# Designing an antibody Fv against a putative glycosyl transferase

The target is a putative glycosyl transferase from Gammaproteobacteria.

Target sequence: MSALLQRQKRAQALPTPFVSVVCPTYNRREFLPYLLYIWQYQDYPADKRELIILDDSPASNADLIAMMSDPSQPNVRYIHSPERLVLGQKRNMLNELATGEYIICFDDDGLLRAE

Starting Fv, with the heavy chain (HC) and light chain (LC) each numbered sequentially: VH: QVQLVQSGAEVKKPGASVKVSCKASGYTFTSYYYSWVRQAPGQGLEWMGVIGANGRTRYAQKLQGRVTMTTDTSTSTAYMELRSLRSDDTAVYYCARDDVDYFDVWGQGTTVTVSS VL: DIQMTQSPSSLSASVGDRVTITCRASEDLRILVSWYQQKPGKAPKLLIYAAKLLQTGVPSRFSGSGSGTDFTLTISSLQPEDFATYYCQQSRRRWTFGQGTKLEIK

The two are predicted to dock like this:
Amino acid sequence: MSALLQRQKRAQALPTPFVSVVCPTYNRREFLPYLLYIWQYQDYPADKRELIILDDSPASNADLIAMMSDPSQPNVRYIHSPERLVLGQKRNMLNELATGEYIICFDDDGLLRAE
Amino acid sequence: QVQLVQSGAEVKKPGASVKVSCKASGYTFTSYYYSWVRQAPGQGLEWMGVIGANGRTRYAQKLQGRVTMTTDTSTSTAYMELRSLRSDDTAVYYCARDDVDYFDVWGQGTTVTVSS
Amino acid sequence: DIQMTQSPSSLSASVGDRVTITCRASEDLRILVSWYQQKPGKAPKLLIYAAKLLQTGVPSRFSGSGSGTDFTLTISSLQPEDFATYYCQQSRRRWTFGQGTKLEIK
Repeated sequence: MSALLQRQKRAQALPTPFVSVVCPTYNRREFLPYLLYIWQYQDYPADKRELIILDDSPASNADLIAMMSDPSQPNVRYIHSPERLVLGQKRNMLNELATGEYIICFDDDGLLRAE
Repeated sequence: QVQLVQSGAEVKKPGASVKVSCKASGYTFTSYYYSWVRQAPGQGLEWMGVIGANGRTRYAQKLQGRVTMTTDTSTSTAYMELRSLRSDDTAVYYCARDDVDYFDVWGQGTTVTVSS
Repeated sequence: DIQMTQSPSSLSASVGDRVTITCRASEDLRILVSWYQQKPGKAPKLLIYAAKLLQTGVPSRFSGSGSGTDFTLTISSLQPEDFATYYCQQSRRRWTFGQGTKLEIK
């Protein structure tokens, strides 16, 4: 009971919860290096976070993700859908992929949502 | 065209080491991770570890201390070395191109037999 | 770490049959599961990723479903070339495979 209550405290006063940052993207290959750079240098424990990119571009950008990511460092997940997805499908799939206690949506049009 | 070609079969004695090579062609070598997966005779698949484009690695805990993975970007080749071989290390060893969460291109496999 | 248990361990089926292979995880995986096909003497081949997405070049008779701890690979109309062993793999934490399901065409 008390360990769970400590986890309910605000972030600055609580243990570090596991956070999923989710990013839907489409035909924004030039944005991905910027996203991965920001992700690399977040001031949050690497073992307590994951970045999930759902990309429904015609061609996969996995090569860029692999080149700019590190298997020993913060979790990056990249899922390519060869079929174009409507926004609701992308959001649902990102929620199905996310493993974090909290979900933060980072849209490539500049929207950021905490969940 | 996109392929991974591995070095040939090896027969080793217990206590020896083996180093398997995996040469990539048809794509930019440094744009991918490389995982190693082994399969003992009649058994399933066992993930051994991964090496990323920057040379950083992550190993299966069971193999920590006995395995070393490296790359040579000038030859587009990934390497896996397993030391202190035991008879239960007898397996087919695969390299696989790691598409960040799943293995989309596999080498043909390298049979390593450890016998006295 | 995360255990993946497949069932059945083997089965026989006829051409044209609908075949279902299941995979159960010891932990919640969300949809972080992939499926592979391995023919005798060959390397594994990726079929399905993210539980339900079909890899390019894989016939549409293959499909995947599930989330959490229970996952299913389905072949809607079995073909002679589908004789193989099938493996599930979890990618939530580096990485484990199921023990395999051997499919024999009969």

All structures and binding effects here are computed predictions, and none should be taken as an experimental finding.

## CDR-L1 and CDR-H1

Carrying LC I31L, the binder is probably much weaker than the template, meaning the best design so far, here the starting Fv. LC I31 rests against M93, E96 and L97 on a target helix, while the leucine variant cannot be placed with confidence. The two residues are isomers, but isoleucine branches closer to the backbone, so shape may matter here.

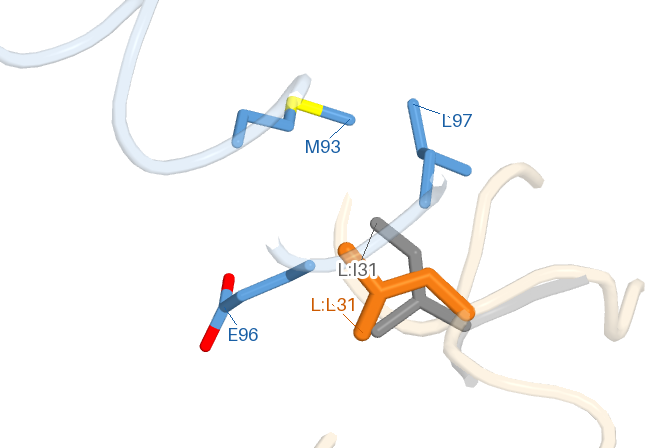
LC I31L beside target M93, E96 and L97, with the old side chain in gray, the new one in orange and target residues in blue. In every panel, a dashed line is a polar contact in that particular model; only those that persist from model to model count as bonds in the text.

HC Y33F is likely a wash. The tyrosine lies against target A66, S69, D70 and P71, where a helix gives way to a loop, and hydrogen bonds to the D70 backbone. Phenylalanine keeps all four neighbors but loses that bond, and HC V100 loses touch with target I65. The ring seems to matter more than its hydroxyl.

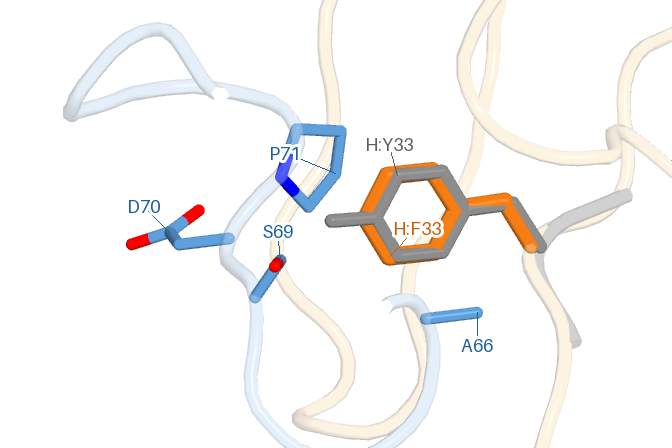
HC Y33F with target A66, S69, D70 and P71.

Benchmarked against the template, HC Y33D ranks far lower for predicted binding. No reliable bound structure emerges. Aspartate removes the broad ring and would bring a negative charge near target D70, either of which could be costly.

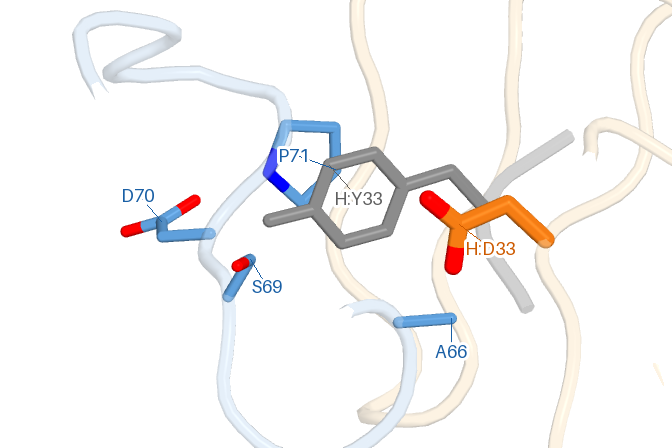
HC Y33D at target A66, S69, D70 and P71.

## CDR-L2 and CDR-H1

The LC A50G variant is predicted to lose a great deal of affinity. The alanine's methyl group touches I79 on a target strand, and without it the binding mode becomes uncertain. Glycine may give up a snug hydrophobic contact while also loosening CDR-L2.

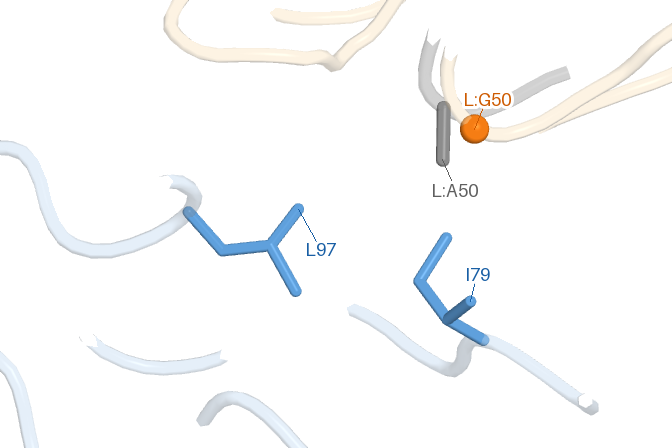
LC A50G near target I79 and L97.

HC Y33W is expected to improve binding relative to the template. Tryptophan covers the same target residues, A66, S69, D70 and P71, but hydrogen bonds to the backbone of A66 in place of D70. HC A53 also picks up a contact with target M67. The indole offers a wider face and an NH donor, which plausibly suit this end of the helix. HC Y33W joins the template.

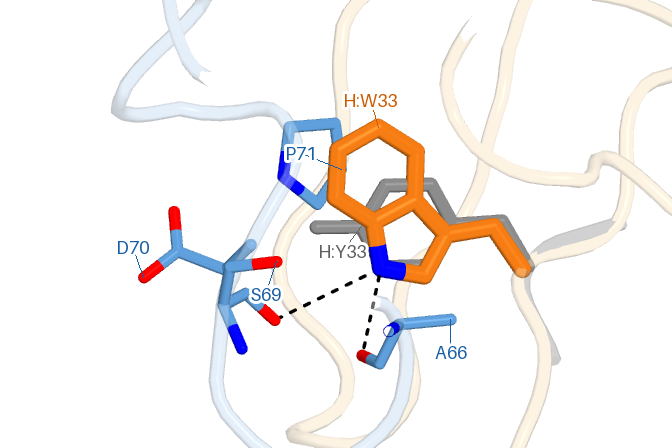
HC Y33W alongside target A66, S69, D70 and P71.

With LC L53Y, the binder is probably far weaker than the template. The leucine in CDR-L2 meets target M93, a natural pairing of two nonpolar side chains. The tyrosine variant has no dependable placement, perhaps because a long, rigid ring fits this spot poorly.

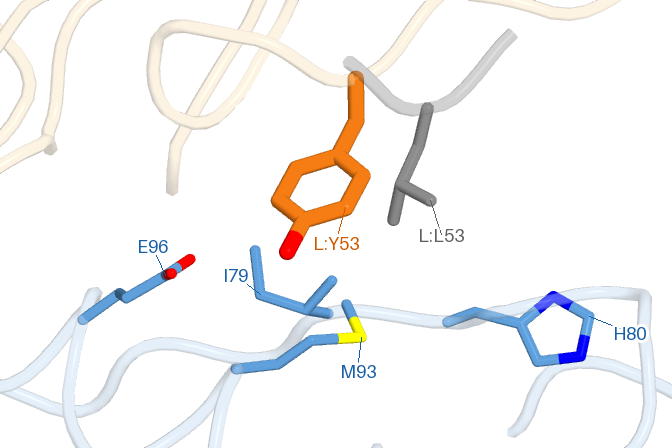
LC L53Y among target I79, H80, M93 and E96.

## CDR-L3 and CDR-L1

LC R92F is likely a major setback. Both residues touch target T99 and make a backbone hydrogen bond to target R77. Elsewhere, LC L32 gains target L97 while HC D101 loses R77. These small shifts do not readily explain so large a drop, though the arginine's charge or flexibility may count.

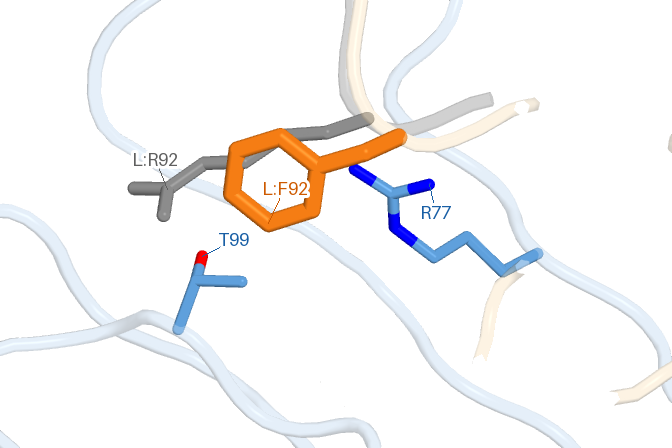
LC R92F with target R77 and T99.

Set against the template, LC I31F ranks much lower for modelled binding. Isoleucine's contacts with target M93, E96 and L97 give way to an unresolved binding mode. Phenylalanine is also hydrophobic, so its bulk and flat shape are the likelier problems.

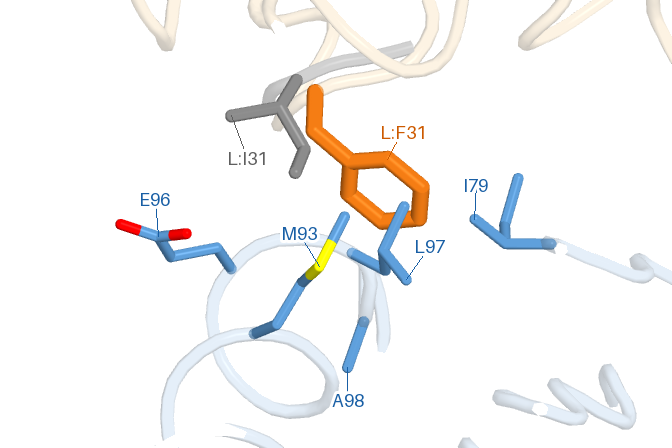
LC I31F laid onto the earlier design's pose, with target I79, M93, E96, L97 and A98.

The LC I31V variant loses affinity in the prediction. Valine still touches target E96 and L97 but no longer reaches M93. It keeps isoleucine's branching and is one carbon shorter, which suggests that branching helps preserve the fit while the extra carbon completes it.

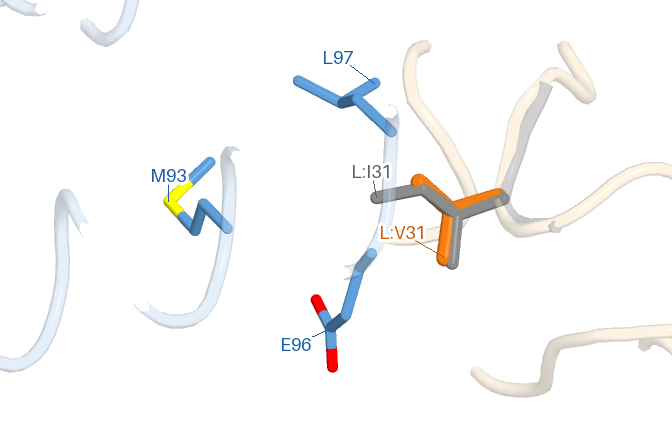
LC I31V next to target M93, E96 and L97.

## CDR-H2, CDR-H3 and CDR-L2

HC R58K is expected to reduce binding sharply. The arginine in CDR-H2 leans on S72 in the target loop, whereas lysine only grazes P71 and S72. LC L32 gains target L97, and HC D101 loses target R77. Positive charge alone is apparently not enough, and arginine's reach and flat guanidinium group may be what this loop favors.

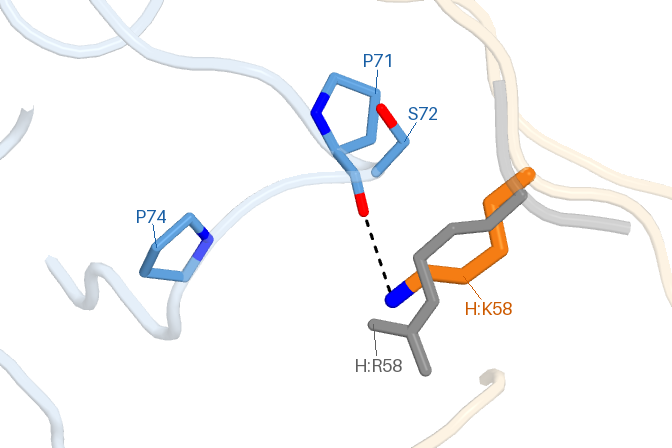
HC R58K near target P71, S72 and P74.

Carrying HC D99N, the binder probably binds about as well as the template. The aspartate in CDR-H3 only brushes target A62, and asparagine is similarly distant from A62 and Y78. HC D101 gains a salt bridge to target R77, with no clear net benefit. HC 99 looks peripheral, and the template keeps its aspartate.

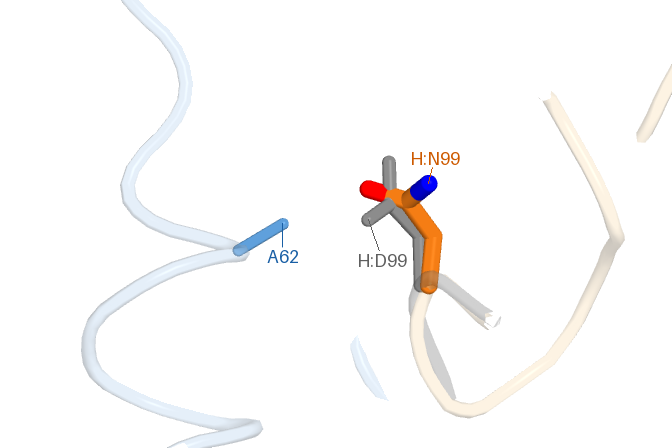
HC D99N beside target A62.

LC A50S is likely a severe setback. Where alanine sits against target I79, serine leaves the complex without a trustworthy structure. It adds only a hydroxyl, but burying that polar group beside a nonpolar residue could be expensive. Together with the glycine result, this points to a narrow preference.

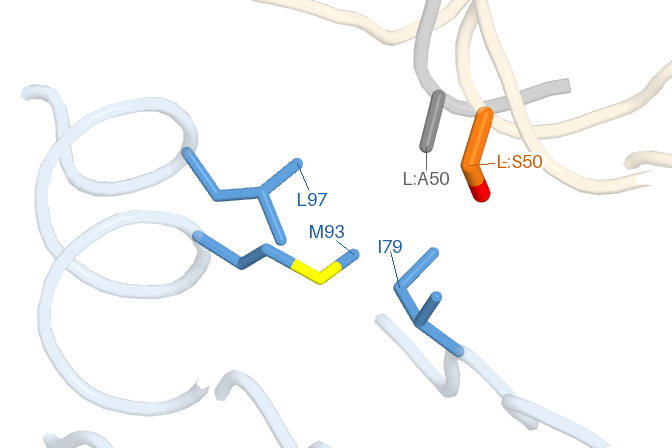
LC A50S with target I79, M93 and L97.

Measured against the template's predicted binding, HC V100I ranks higher. In the current template, this CDR-H3 valine touches target A66, and isoleucine reaches both I65 and A66. HC R58 also gains a hydrogen bond to the target's P71 backbone. The added carbon plausibly fills space along the hydrophobic side of the helix. HC V100I is carried forward alongside HC Y33W.

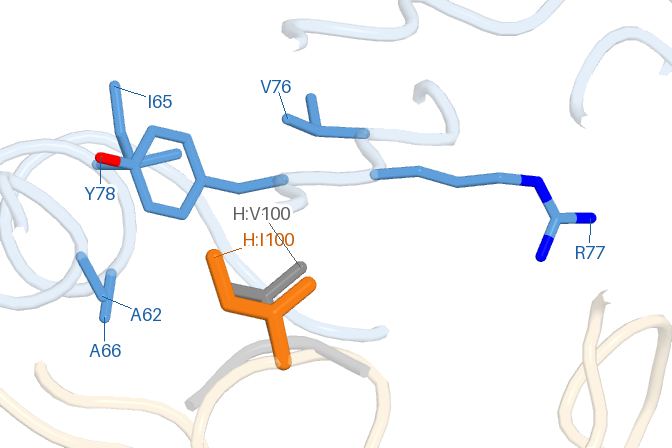
HC V100I among target A62, I65, A66, V76, R77 and Y78.

## The light chain around target I79, M93 and E96

The LC I31Y variant is predicted to lose affinity heavily. In this template, isoleucine contacts target M93, E96 and L97, and its backbone hydrogen bonds to that of E96. With tyrosine, no convincing complex forms in the model. As with phenylalanine, the ring may be too big for such a close approach.

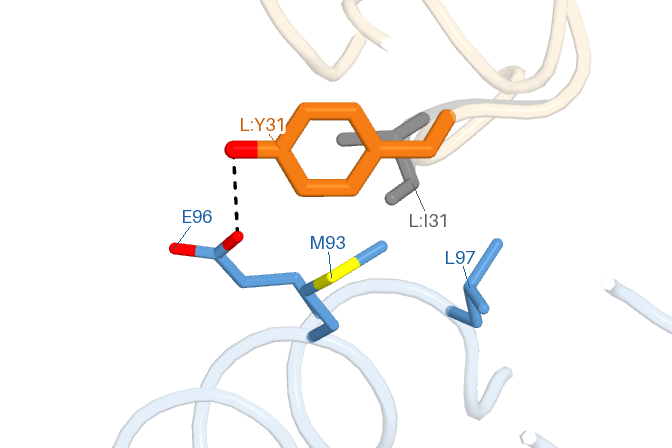
LC I31Y at target M93, E96 and L97.

The expected effect of LC L53W is to cut binding steeply. Leucine touches only target M93, while tryptophan also spreads over I79, H80, S81 and P82. LC R30 gains a hydrogen bond to the target's E96 backbone, and LC L32 gains target L97. However, LC R30 loses target T99, and HC R58 loses both its P71 bond and its S72 contact. A large ring may shift the whole Fv, so more local contact need not mean a better fit.

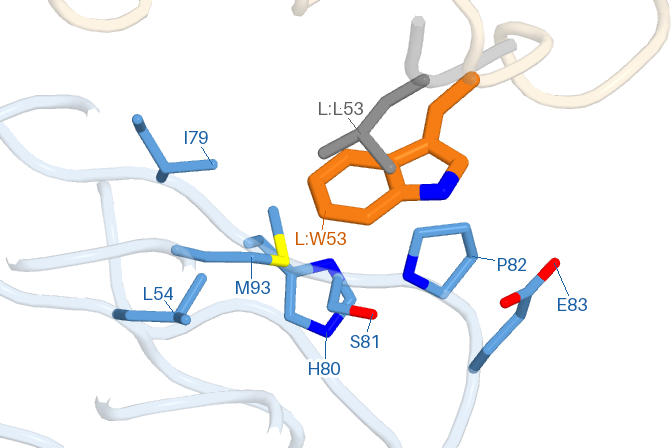
LC L53W with target L54, I79, H80, S81, P82, E83 and M93.

With LC A50L, the binder is probably much weaker than the template. Leucine contacts target L97 instead of I79. LC R30 gains target A98 and LC R92 hydrogen bonds to target T99, but HC Y32 loses target D63 and HC R58 lets go of P71 and S72. The larger side chain may tilt the heavy chain away. Given the glycine and serine results, this site appears to have room for a methyl group and little else.

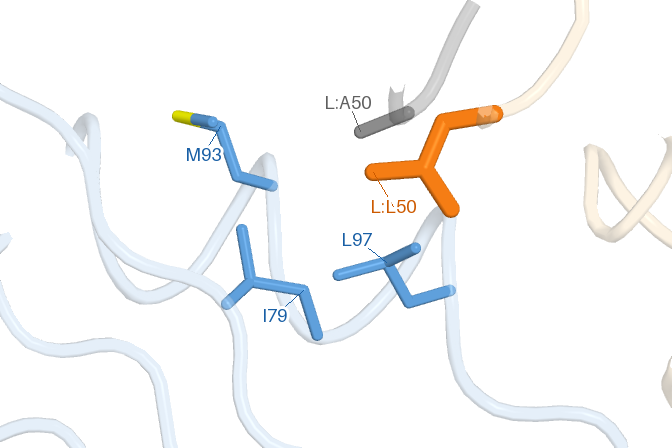
LC A50L between target I79, M93 and L97.

LC K52R is likely an improvement. Lysine and arginine both form a salt bridge from CDR-L2 to target E96, so the contacts alone do not explain the gain. Arginine can engage a carboxylate through two hydrogen bonds and may make a better version of the same bridge. LC K52R enters the template.

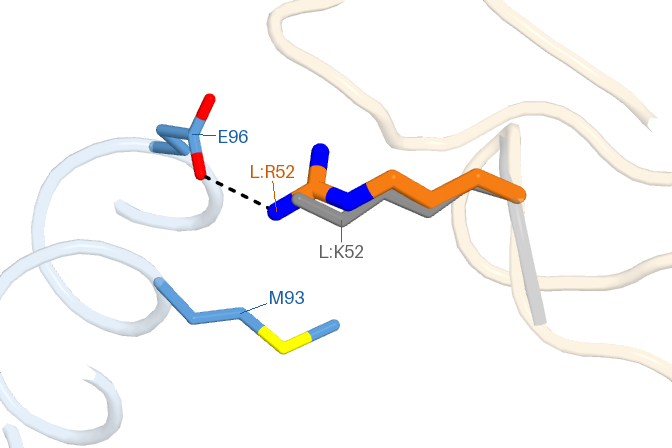
LC K52R with target M93 and E96.

Benchmarked against the updated template, LC I31L ranks lower for predicted binding. This time leucine has a defined position and keeps target M93, E96 and L97, but the backbone hydrogen bond to E96 disappears. LC R30 gains contact with E96 and loses its bond to the target's N95 backbone. At target D70, HC N54 gains contact and a hydrogen bond while HC R56 loses its salt bridge. The drop is milder than on the starting Fv, yet isoleucine's shape still seems the better match.

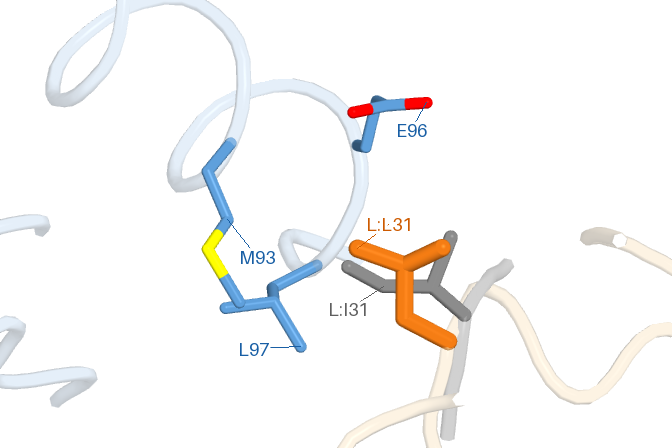
LC I31L in the updated template, beside target M93, E96 and L97.

## What the target wants from a binder

The best design overall combines HC Y33W/V100I with LC K52R. It is predicted to bind far better than the starting Fv, with a confidently modelled interface.

Final sequence: VH: QVQLVQSGAEVKKPGASVKVSCKASGYTFTSYWYSWVRQAPGQGLEWMGVIGANGRTRYAQKLQGRVTMTTDTSTSTAYMELRSLRSDDTAVYYCARDDIDYFDVWGQGTTVTVSS VL: DIQMTQSPSSLSASVGDRVTITCRASEDLRILVSWYQQKPGKAPKLLIYAARLLQTGVPSRFSGSGSGTDFTLTISSLQPEDFATYYCQQSRRRWTFGQGTKLEIK

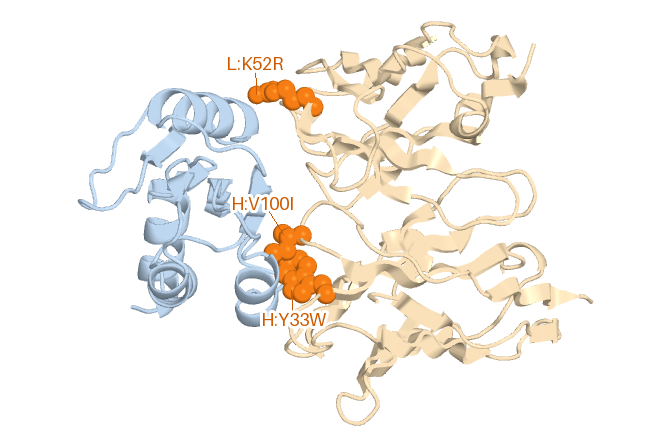
The whole final complex, with the target in pale blue, the binder in pale orange and the side chains that differ from the start as orange spheres.

On the heavy chain, the predictions favor a broad aromatic at HC 33, ideally tryptophan, covering target A66 and S69 through P71. They prefer isoleucine to valine at HC 100, against target I65 and A66, and arginine to lysine at HC 58. HC 99 accepts either aspartate or asparagine. Salt bridges from HC R56 to target D70 and from HC D101 to target R77 also feature in the final model, though neither binder residue was edited.

On the light chain, the predictions favor closely sized nonpolar side chains: isoleucine at LC 31 against target M93, E96 and L97, alanine at LC 50 against I79, and leucine at LC 53 against M93. Arginine is preferred at LC 52, opposite target E96, and at LC 92, beside target R77 and T99. Hydrogen bonds from LC R30 and Y49 to the target backbone add to this face.

The predictions argue against aromatic rings at LC 31, 53 and 92, aspartate at HC 33, and making LC 50 smaller, larger or polar. Even conservative swaps at LC 31 and HC 58 are costly in the models. Each predicted gain comes from a somewhat larger side chain that keeps the chemistry of the one it replaces.